Antibody variants against a lipoyl-binding domain-containing protein

The target was a lipoyl-binding domain-containing protein from Actinomycetes: MGDVVPVKMPKLTMAATEATFLEWLVEDGAAVAEGEPIYTVATDKVENEVESPATGTLRHGDAEPETDYPVGTQLGMIETR

The starting antibody Fv, numbered sequentially along each chain, was: VH: QVQLQESGPGLVKPSETLSLTCTVSGFSISGLFRHWVRQAPGKGLEWLGVILSKEITIYNTPFTSRLTISVDTSKNQFSLKLSSVTAADTAVYYCARLGNTEDEHWGQGTLVTVSS VL: EIVLTQSPDFQSVTPKEKVTITCRASQSVRDWLHWYQQKPDQSPKLLIKHATTIESGIPSRFSGSGSGTDFTLTINSLEAEDAATYYCQQSELYPFTFGQGTKLEIK

Here is the predicted structure of the unmutated complex.
């Protein structure tokens, strides 16, 4: 039985308390590898790709595109095997 | 002003289903912090589960067969059902926007007593 | 699942003393470790997030330290209002888990 790993809004800078969720790069239910880019976020001036924290099956939460979410927001999950 | 408020019966008979609703005001419930936590009298905090979307829930291991968490975005509500309750399920139940963020919020909690 | 073990379970403390509460995780939680304060008949209140970041509105006498598996909450010069139960909580893996709690009382 594998772990269930939260996909979280990252802390992009020491001062950041939130970031904008832009879009998923990988479809819901698709396999992902640790380190593979799976979604994009933005702070004021910088867009970033965020990498998968684990290898497994990605499931999307219900985050809305172009919406600000606090650091640590659980955007989805990875179901490992 | 963000507020979470638990509602539901405070007394439930053994073997029946405990049912609670969390009503959210001051923001859209489409946030991803829709958690339930409980605390038995005199005991510690116990995380029950989270709902990430209408189709994705994660439950704490002891509750996987008895617990259902659901969300109704049109009513800005999410709910808990715990089946086959015993006296061990007597607790204060909290709904929470649980996270390590600026926006963490907890309901005030509601005591549910399981008794004949 | 990740078990969090706090120490001590209970401590009776004189005001103005330094208090240290520890939390040990059964596996690394990196910095996804948080501290809550709970007073009787109240909801838990977030004190420290992400191991070391003090939540807005929390007195500066509170601080957090540690990473990986060993974490510490420090109250530097205890106030009477700090009598409460303290919990650590991890968000590294589902299920989220809490430590068993540390109750502080004033002598």
């Amino acid at each position: 039985m594998g772990d269930v790993v939260p996909v979280k809004m990252p802390k992009l800078t020491m001062a950041a308390t939130e970031a904008t969720f832009l879009e998923w790069l990988v479809e819901d239910g698709a396999a992902v590898a640790e380190g593979e880019p799976i979604y994009t976020v933005a702070t004021d001036k910088v867009e970033n790709e965020v990498e998968s924290p684990a290898t497994g099956t990605l499931r999307h939460g219900d985050a809305e595109p172009e919406t600000d979410y606090p650091v640590g927001t659980q955007l989805g999950m990875i179901e490992t095997r | 002003q963000v507020q979470l408020q638990e509602s539901g019966p405070g007394l439930v008979k053994p073997s029946e289903t405990l049912s609670l609703t969390c009503t959210v005001s001051g923001f859209s419930i489409s946030g991803l912090f829709r958690h339930w936590v409980r605390q038995a009298p005199g005991k510690g905090l116990e995380w029950l589960g989270v709902i990430l979307s209408k189709e994705i829930t994660i439950y704490n291991t002891p509750f996987t067969s008895r617990l259902t968490i659901s969300v109704d975005t049109s009513k800005n509500q999410f709910s808990l059902k715990l089946s086959s309750v015993t006296a061990a399920d007597t607790a204060v139940y909290y709904c929470a926007r649980l996270g390590n963020t600026e926006d963490e919020h907890w309901g005030q909690g509601t005591l549910v007593t399981v008794s004949s | 699942e990740i078990v969090l073990t706090q120490s001590p379970d209970f401590q009776s403390v004189t005001p103005k003393e330094k208090v240290t509460i520890t939390c040990r995780a059964s596996q690394s939680v990196r910095d996804w470790l948080h501290w809550y304060q709970q007073k009787p008949d109240q909801s838990p209140k977030l004190l420290i997030k992400h191991a070391t970041t003090i939540e807005s509105g929390i007195p500066s006498r509170f601080s957090g330290s540690g990473s990986g598996t060993d974490f510490t909450l420090t109250i530097n010069s205890l106030e009477a209002e700090d009598a409460a139960t303290y919990y650590c909580q991890q968000s590294e893996l589902y299920p989220f888990t809490f430590g068993q709690g540390t109750k502080l009382e004033i002598k």

All structures and binding outcomes described here were predicted by computation, not measured.

The first round tried light F96N in CDR-L3, and predicted affinity fell sharply. The phenylalanine had rested against target Q74, whereas the asparagine variant could not be placed reliably on the target. A small amide was probably a poor substitute for the broad ring, and the starting design remained the baseline.

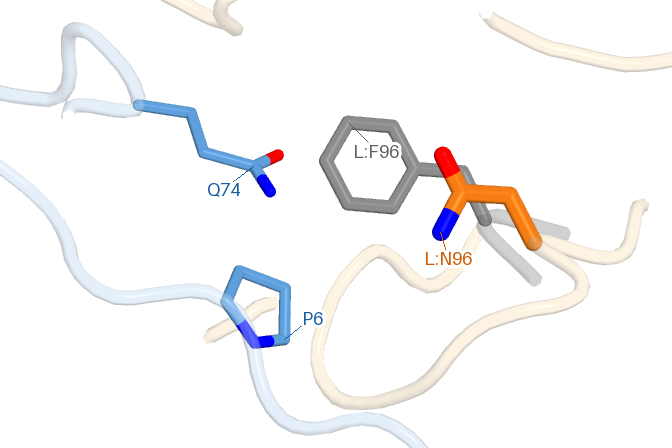
Light F96N near target P6 and Q74, with the old side chain in gray, the new one in orange and target residues in blue. In every panel, a dashed line is a polar contact in that particular model; only those that persist from model to model count as bonds in the text.

Heavy I56L, in CDR-H2, came out ahead in the prediction and became the baseline. Both side chains lay against target R59 and M77, so leucine's different branching may simply have fitted that surface better. Elsewhere, heavy S53 gained contact with target D62, while light Y94 lost touch with target V5.

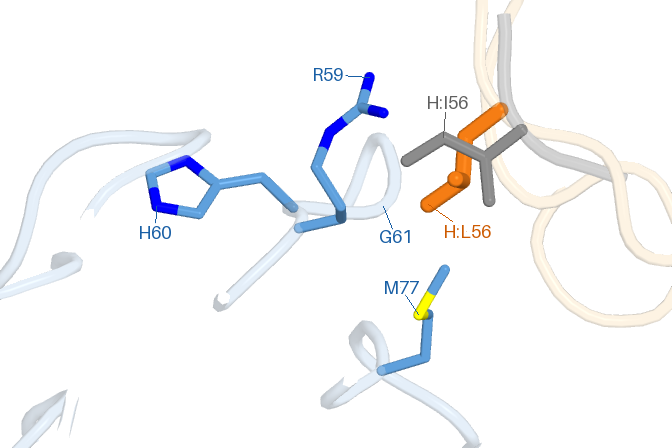
Heavy I56L beside target R59, H60, G61 and M77.

With heavy G99H/light Y94I, the modelled interaction got much weaker. Heavy position 99, in CDR-H3, only grazed the target around G72 before and after. In CDR-L3, isoleucine kept the backbone hydrogen bond to target V4 and the contacts with V4 and P6, but lost tyrosine's hydrogen bond to target Q74. That loss may have mattered, though the effects of the two replacements could not be separated.

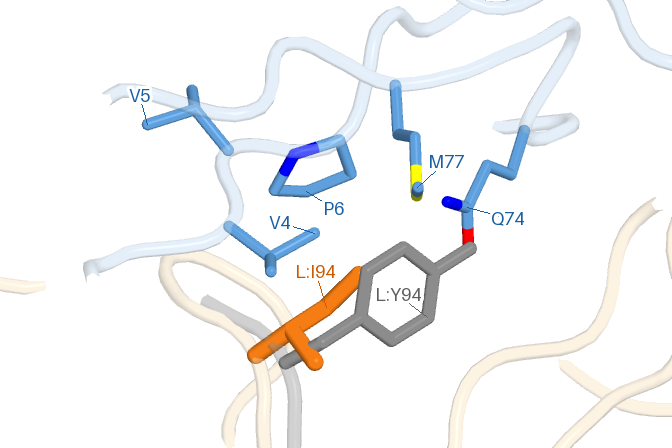
Light Y94I with target V4, V5, P6, Q74 and M77.

The calculation disfavored light S91A/Y94N. Alanine preserved the backbone hydrogen bond to target K8. Asparagine still bonded to target V4 and Q74 but no longer lay against P6, and both heavy L98 and light F96 lost their contacts with target Q74. Tyrosine's bulk may have supported this patch, although neither replacement was tested alone.

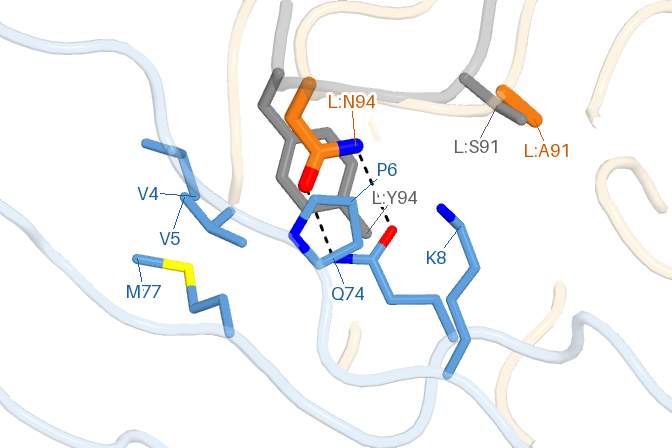
Light S91A/Y94N with target V4, P6, K8, Q74 and nearby residues.

Light F96H finished far behind the baseline in the prediction. Unlike phenylalanine, histidine found no lasting contact with the target. The antibody shifted, and heavy L98 lost its backbone hydrogen bond to target Q74. Together with the asparagine result, this suggested that the position needed a large nonpolar surface, which a more polar ring did not supply.

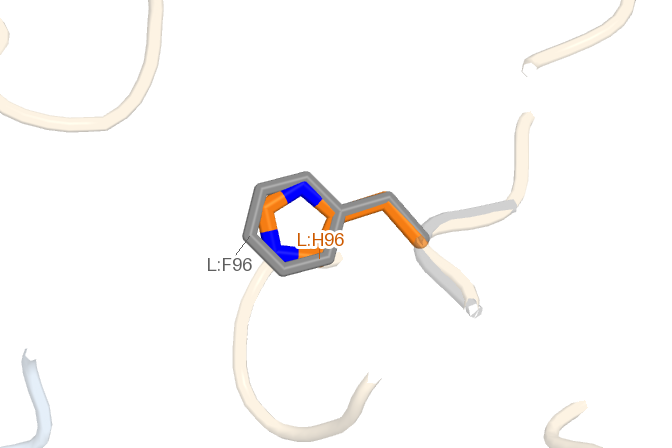
Light F96H, with the old binder laid onto the new pose.

Predicted affinity dropped steeply with heavy L56W. Tryptophan retained the contacts with target R59 and M77 and also reached E79, but the pose moved. Target D62 lost both its salt bridge to heavy R34 and its backbone hydrogen bond to heavy L52. The bulky ring apparently fitted only at the expense of more useful interactions, and leucine stayed.

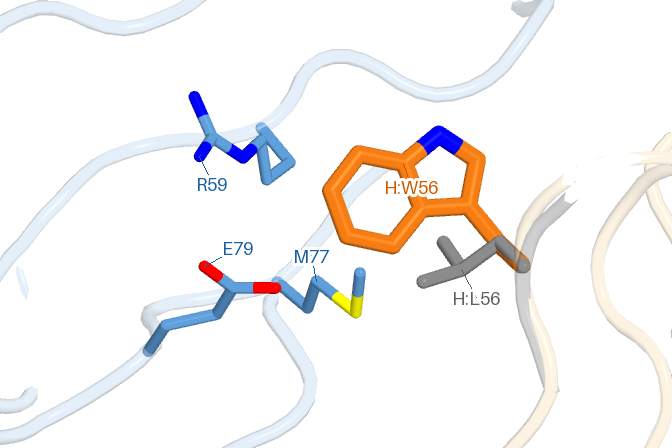
Heavy L56W near target R59, M77 and E79, with the old binder laid onto the new pose.

The next round, light L93D in CDR-L3, weakened the modelled interaction. Leucine had leaned on target D3 and V5, and aspartate exchanged those contacts for a salt bridge with target K8. The antibody also shifted, losing the bond between heavy L98 and target Q74. The new charge pair seemingly did not repay what was given up.

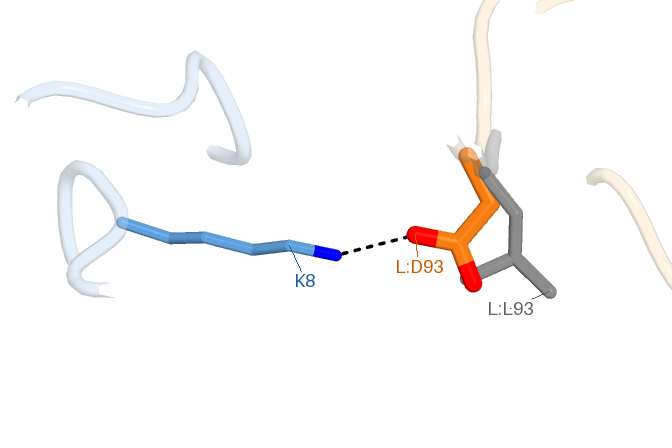
Light L93D and target K8, with the old binder superimposed on the new pose.

Heavy I58T, in CDR-H2, raised predicted affinity and was carried forward alongside heavy I56L. Isoleucine had only brushed target V4 and M77, whereas threonine settled against M77, which light Y94 now contacted too. Threonine is branched like isoleucine but smaller, and may have let both chains close in around the methionine.

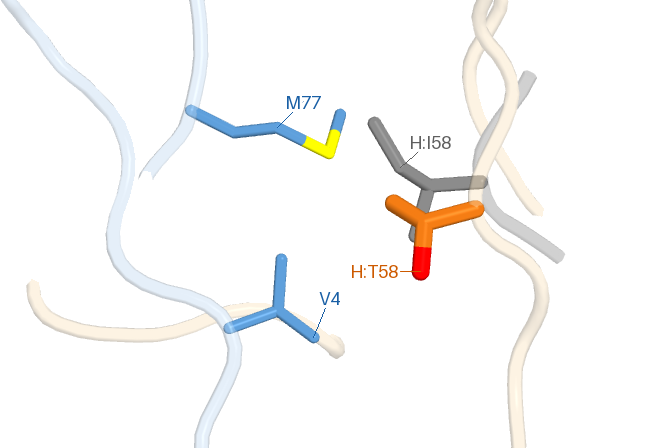
Heavy I58T next to target V4 and M77.

Against this new baseline, heavy V50D in CDR-H2 was disfavored by the calculation. Valine and aspartate both made only marginal contact with target Q74. However, heavy L98 lost its bond to that residue, and heavy T58 parted from target M77. A charge in place of a nonpolar side chain may have unsettled its neighbors.

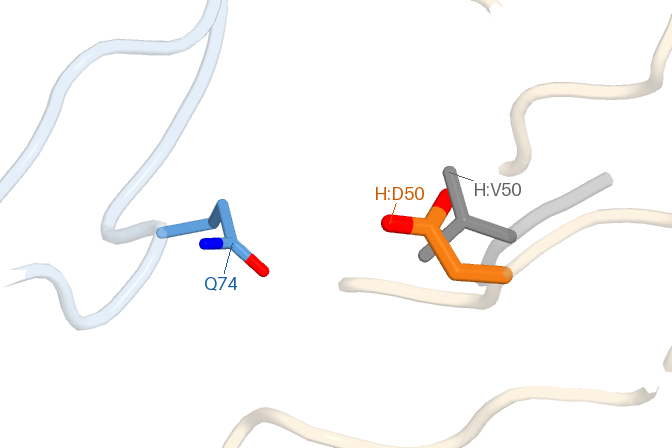
Heavy V50D near target Q74.

Light E92L, in CDR-L3, made the modelled interaction far weaker. Glutamate had skimmed target V5, P6 and K8, while leucine skimmed only V5 and P6, and light S91 gained a hydrogen bond to K8. Removing a negative charge near the lysine may have been costly, but the contacts did not explain so large a drop.

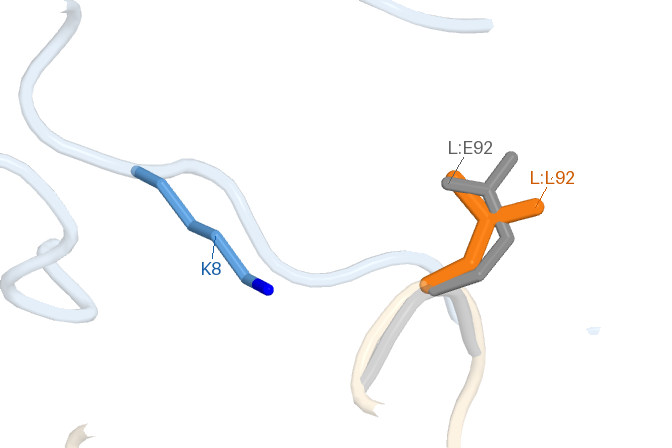
Light E92L near target K8.

For heavy S53V, in CDR-H2, predicted affinity fell a long way. Serine had fitted against target G61 and D62. Valine touched only D62, and the adjacent heavy L52 lost its backbone hydrogen bond to that residue. The branched side chain was probably too bulky for a spot where the two backbones came so close.

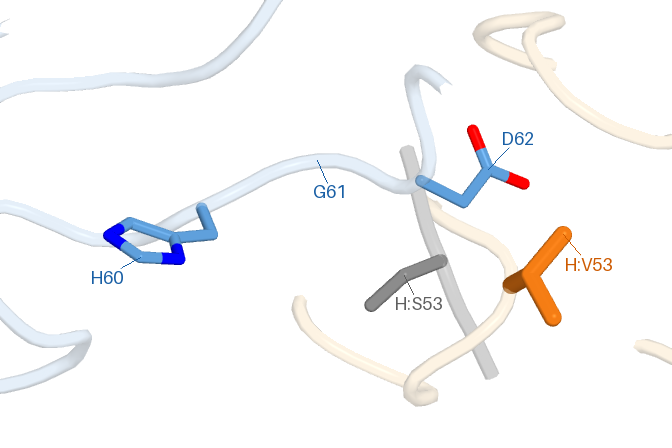
Heavy S53V beside target H60, G61 and D62.

Heavy F33E/K54P was favored by the calculation, and both replacements entered the baseline. In CDR-H1, phenylalanine had lain against target T73 and Q74. Glutamate kept the Q74 contact and added a hydrogen bond to its backbone. In CDR-H2, lysine had made no consistent contact, and proline lightly touched target D62. The new bond, a stiffer loop or both could have helped, but neither replacement was tried separately.

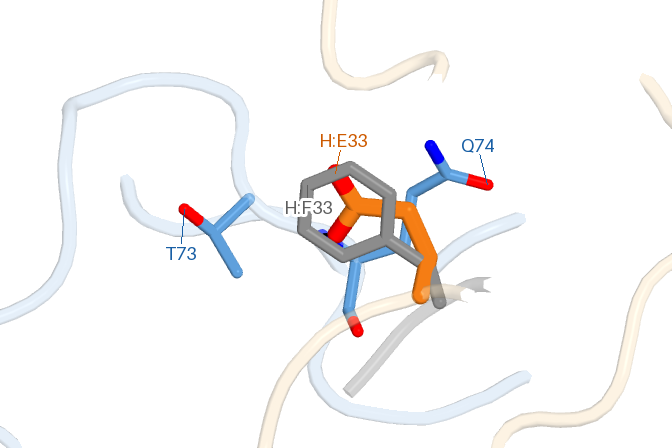
Heavy F33E with target T73 and Q74.

Light S91D left predicted affinity about the same, so serine was retained. Aspartate kept the backbone hydrogen bond to target K8 and added a salt bridge to it. Meanwhile, heavy N100 gained a hydrogen bond to target T73, and heavy T101 lost contact with target P70. The cost of stripping water from the charged groups may have offset their attraction.

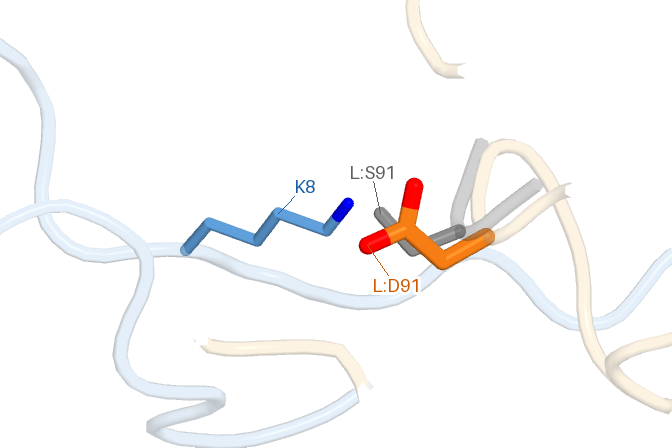
Light S91D beside target K8.

The pair heavy L56M/light S91Q came out behind in the prediction. Methionine met target R59 and M77 as leucine had, and glutamine maintained the backbone bond to target K8. Other contacts rearranged: heavy T101 and D103 left target P70 as heavy N100 moved onto it, and heavy L32 lost target Y69. The decline could not be assigned to either replacement.

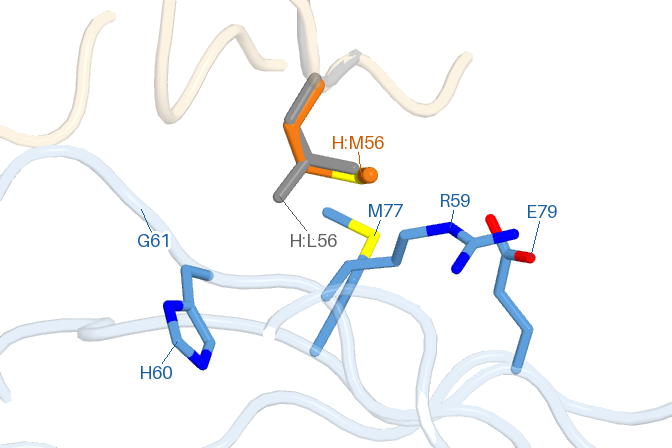
Heavy L56M among target R59, H60, G61, M77 and E79.

Heavy L32V, in CDR-H1, drew roughly level with the baseline in the prediction and was not adopted. Both side chains rested on target Y69, suggesting that a shorter nonpolar group served about as well there.

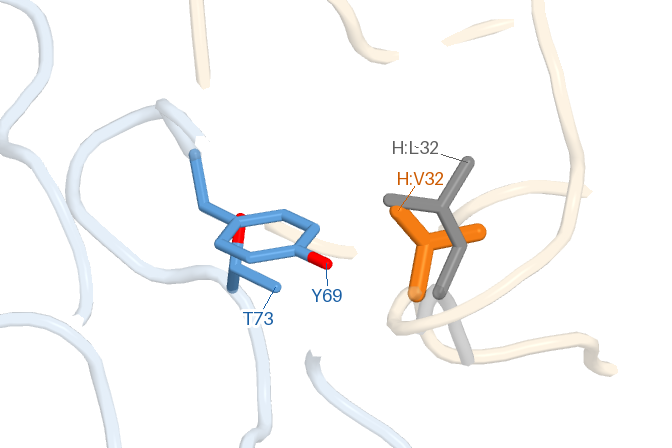
Heavy L32V near target Y69 and T73.

The best design overall carried heavy F33E/K54P/I56L/I58T with an unchanged light chain, and it came out far ahead of the start, with a confidently predicted interface: VH: QVQLQESGPGLVKPSETLSLTCTVSGFSISGLERHWVRQAPGKGLEWLGVILSPELTTYNTPFTSRLTISVDTSKNQFSLKLSSVTAADTAVYYCARLGNTEDEHWGQGTLVTVSS VL: EIVLTQSPDFQSVTPKEKVTITCRASQSVRDWLHWYQQKPDQSPKLLIKHATTIESGIPSRFSGSGSGTDFTLTINSLEAEDAATYYCQQSELYPFTFGQGTKLEIK

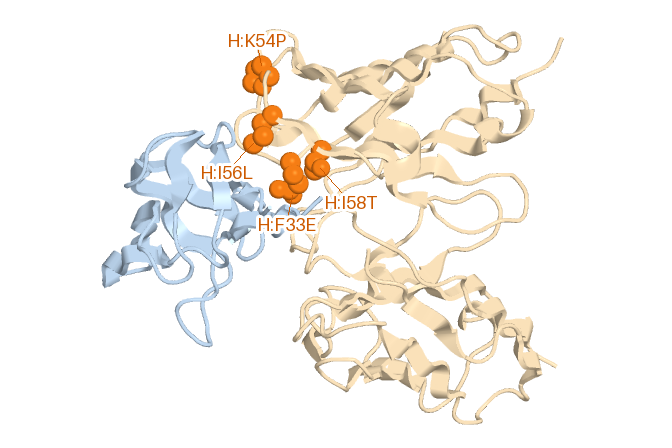
The final complex, with the target in pale blue, the binder in pale orange and side chains that differ from the start as orange spheres.

Taken together, the predictions favored a binder that surrounded target Q74 with both hydrogen bonds and aromatic surface. Heavy E33, heavy H35, the heavy L98 backbone and light Y94 supplied the bonds, while light F96 provided a nonpolar ring. At target D62, they favored keeping the heavy R34 salt bridge and the heavy L52 backbone bond, with a small serine at heavy position 53. Target M77 was best matched by a medium-sized leucine at heavy position 56 and a compact threonine at 58. Light L93 and Y94 covered target D3 through P6, light W32 and S91 met target K8, and heavy L32, T101 and D103 lay along target Y69 and P70.

The calculation disfavored polar substitutes for light F96, extra bulk at heavy positions 53 and 56, aspartate at heavy position 50, and leucine in place of light E92. New salt bridges to target K8 brought no predicted gain. What the predictions rewarded were changes in CDR-H1 and CDR-H2 that left the bonds to target D62 and Q74 intact.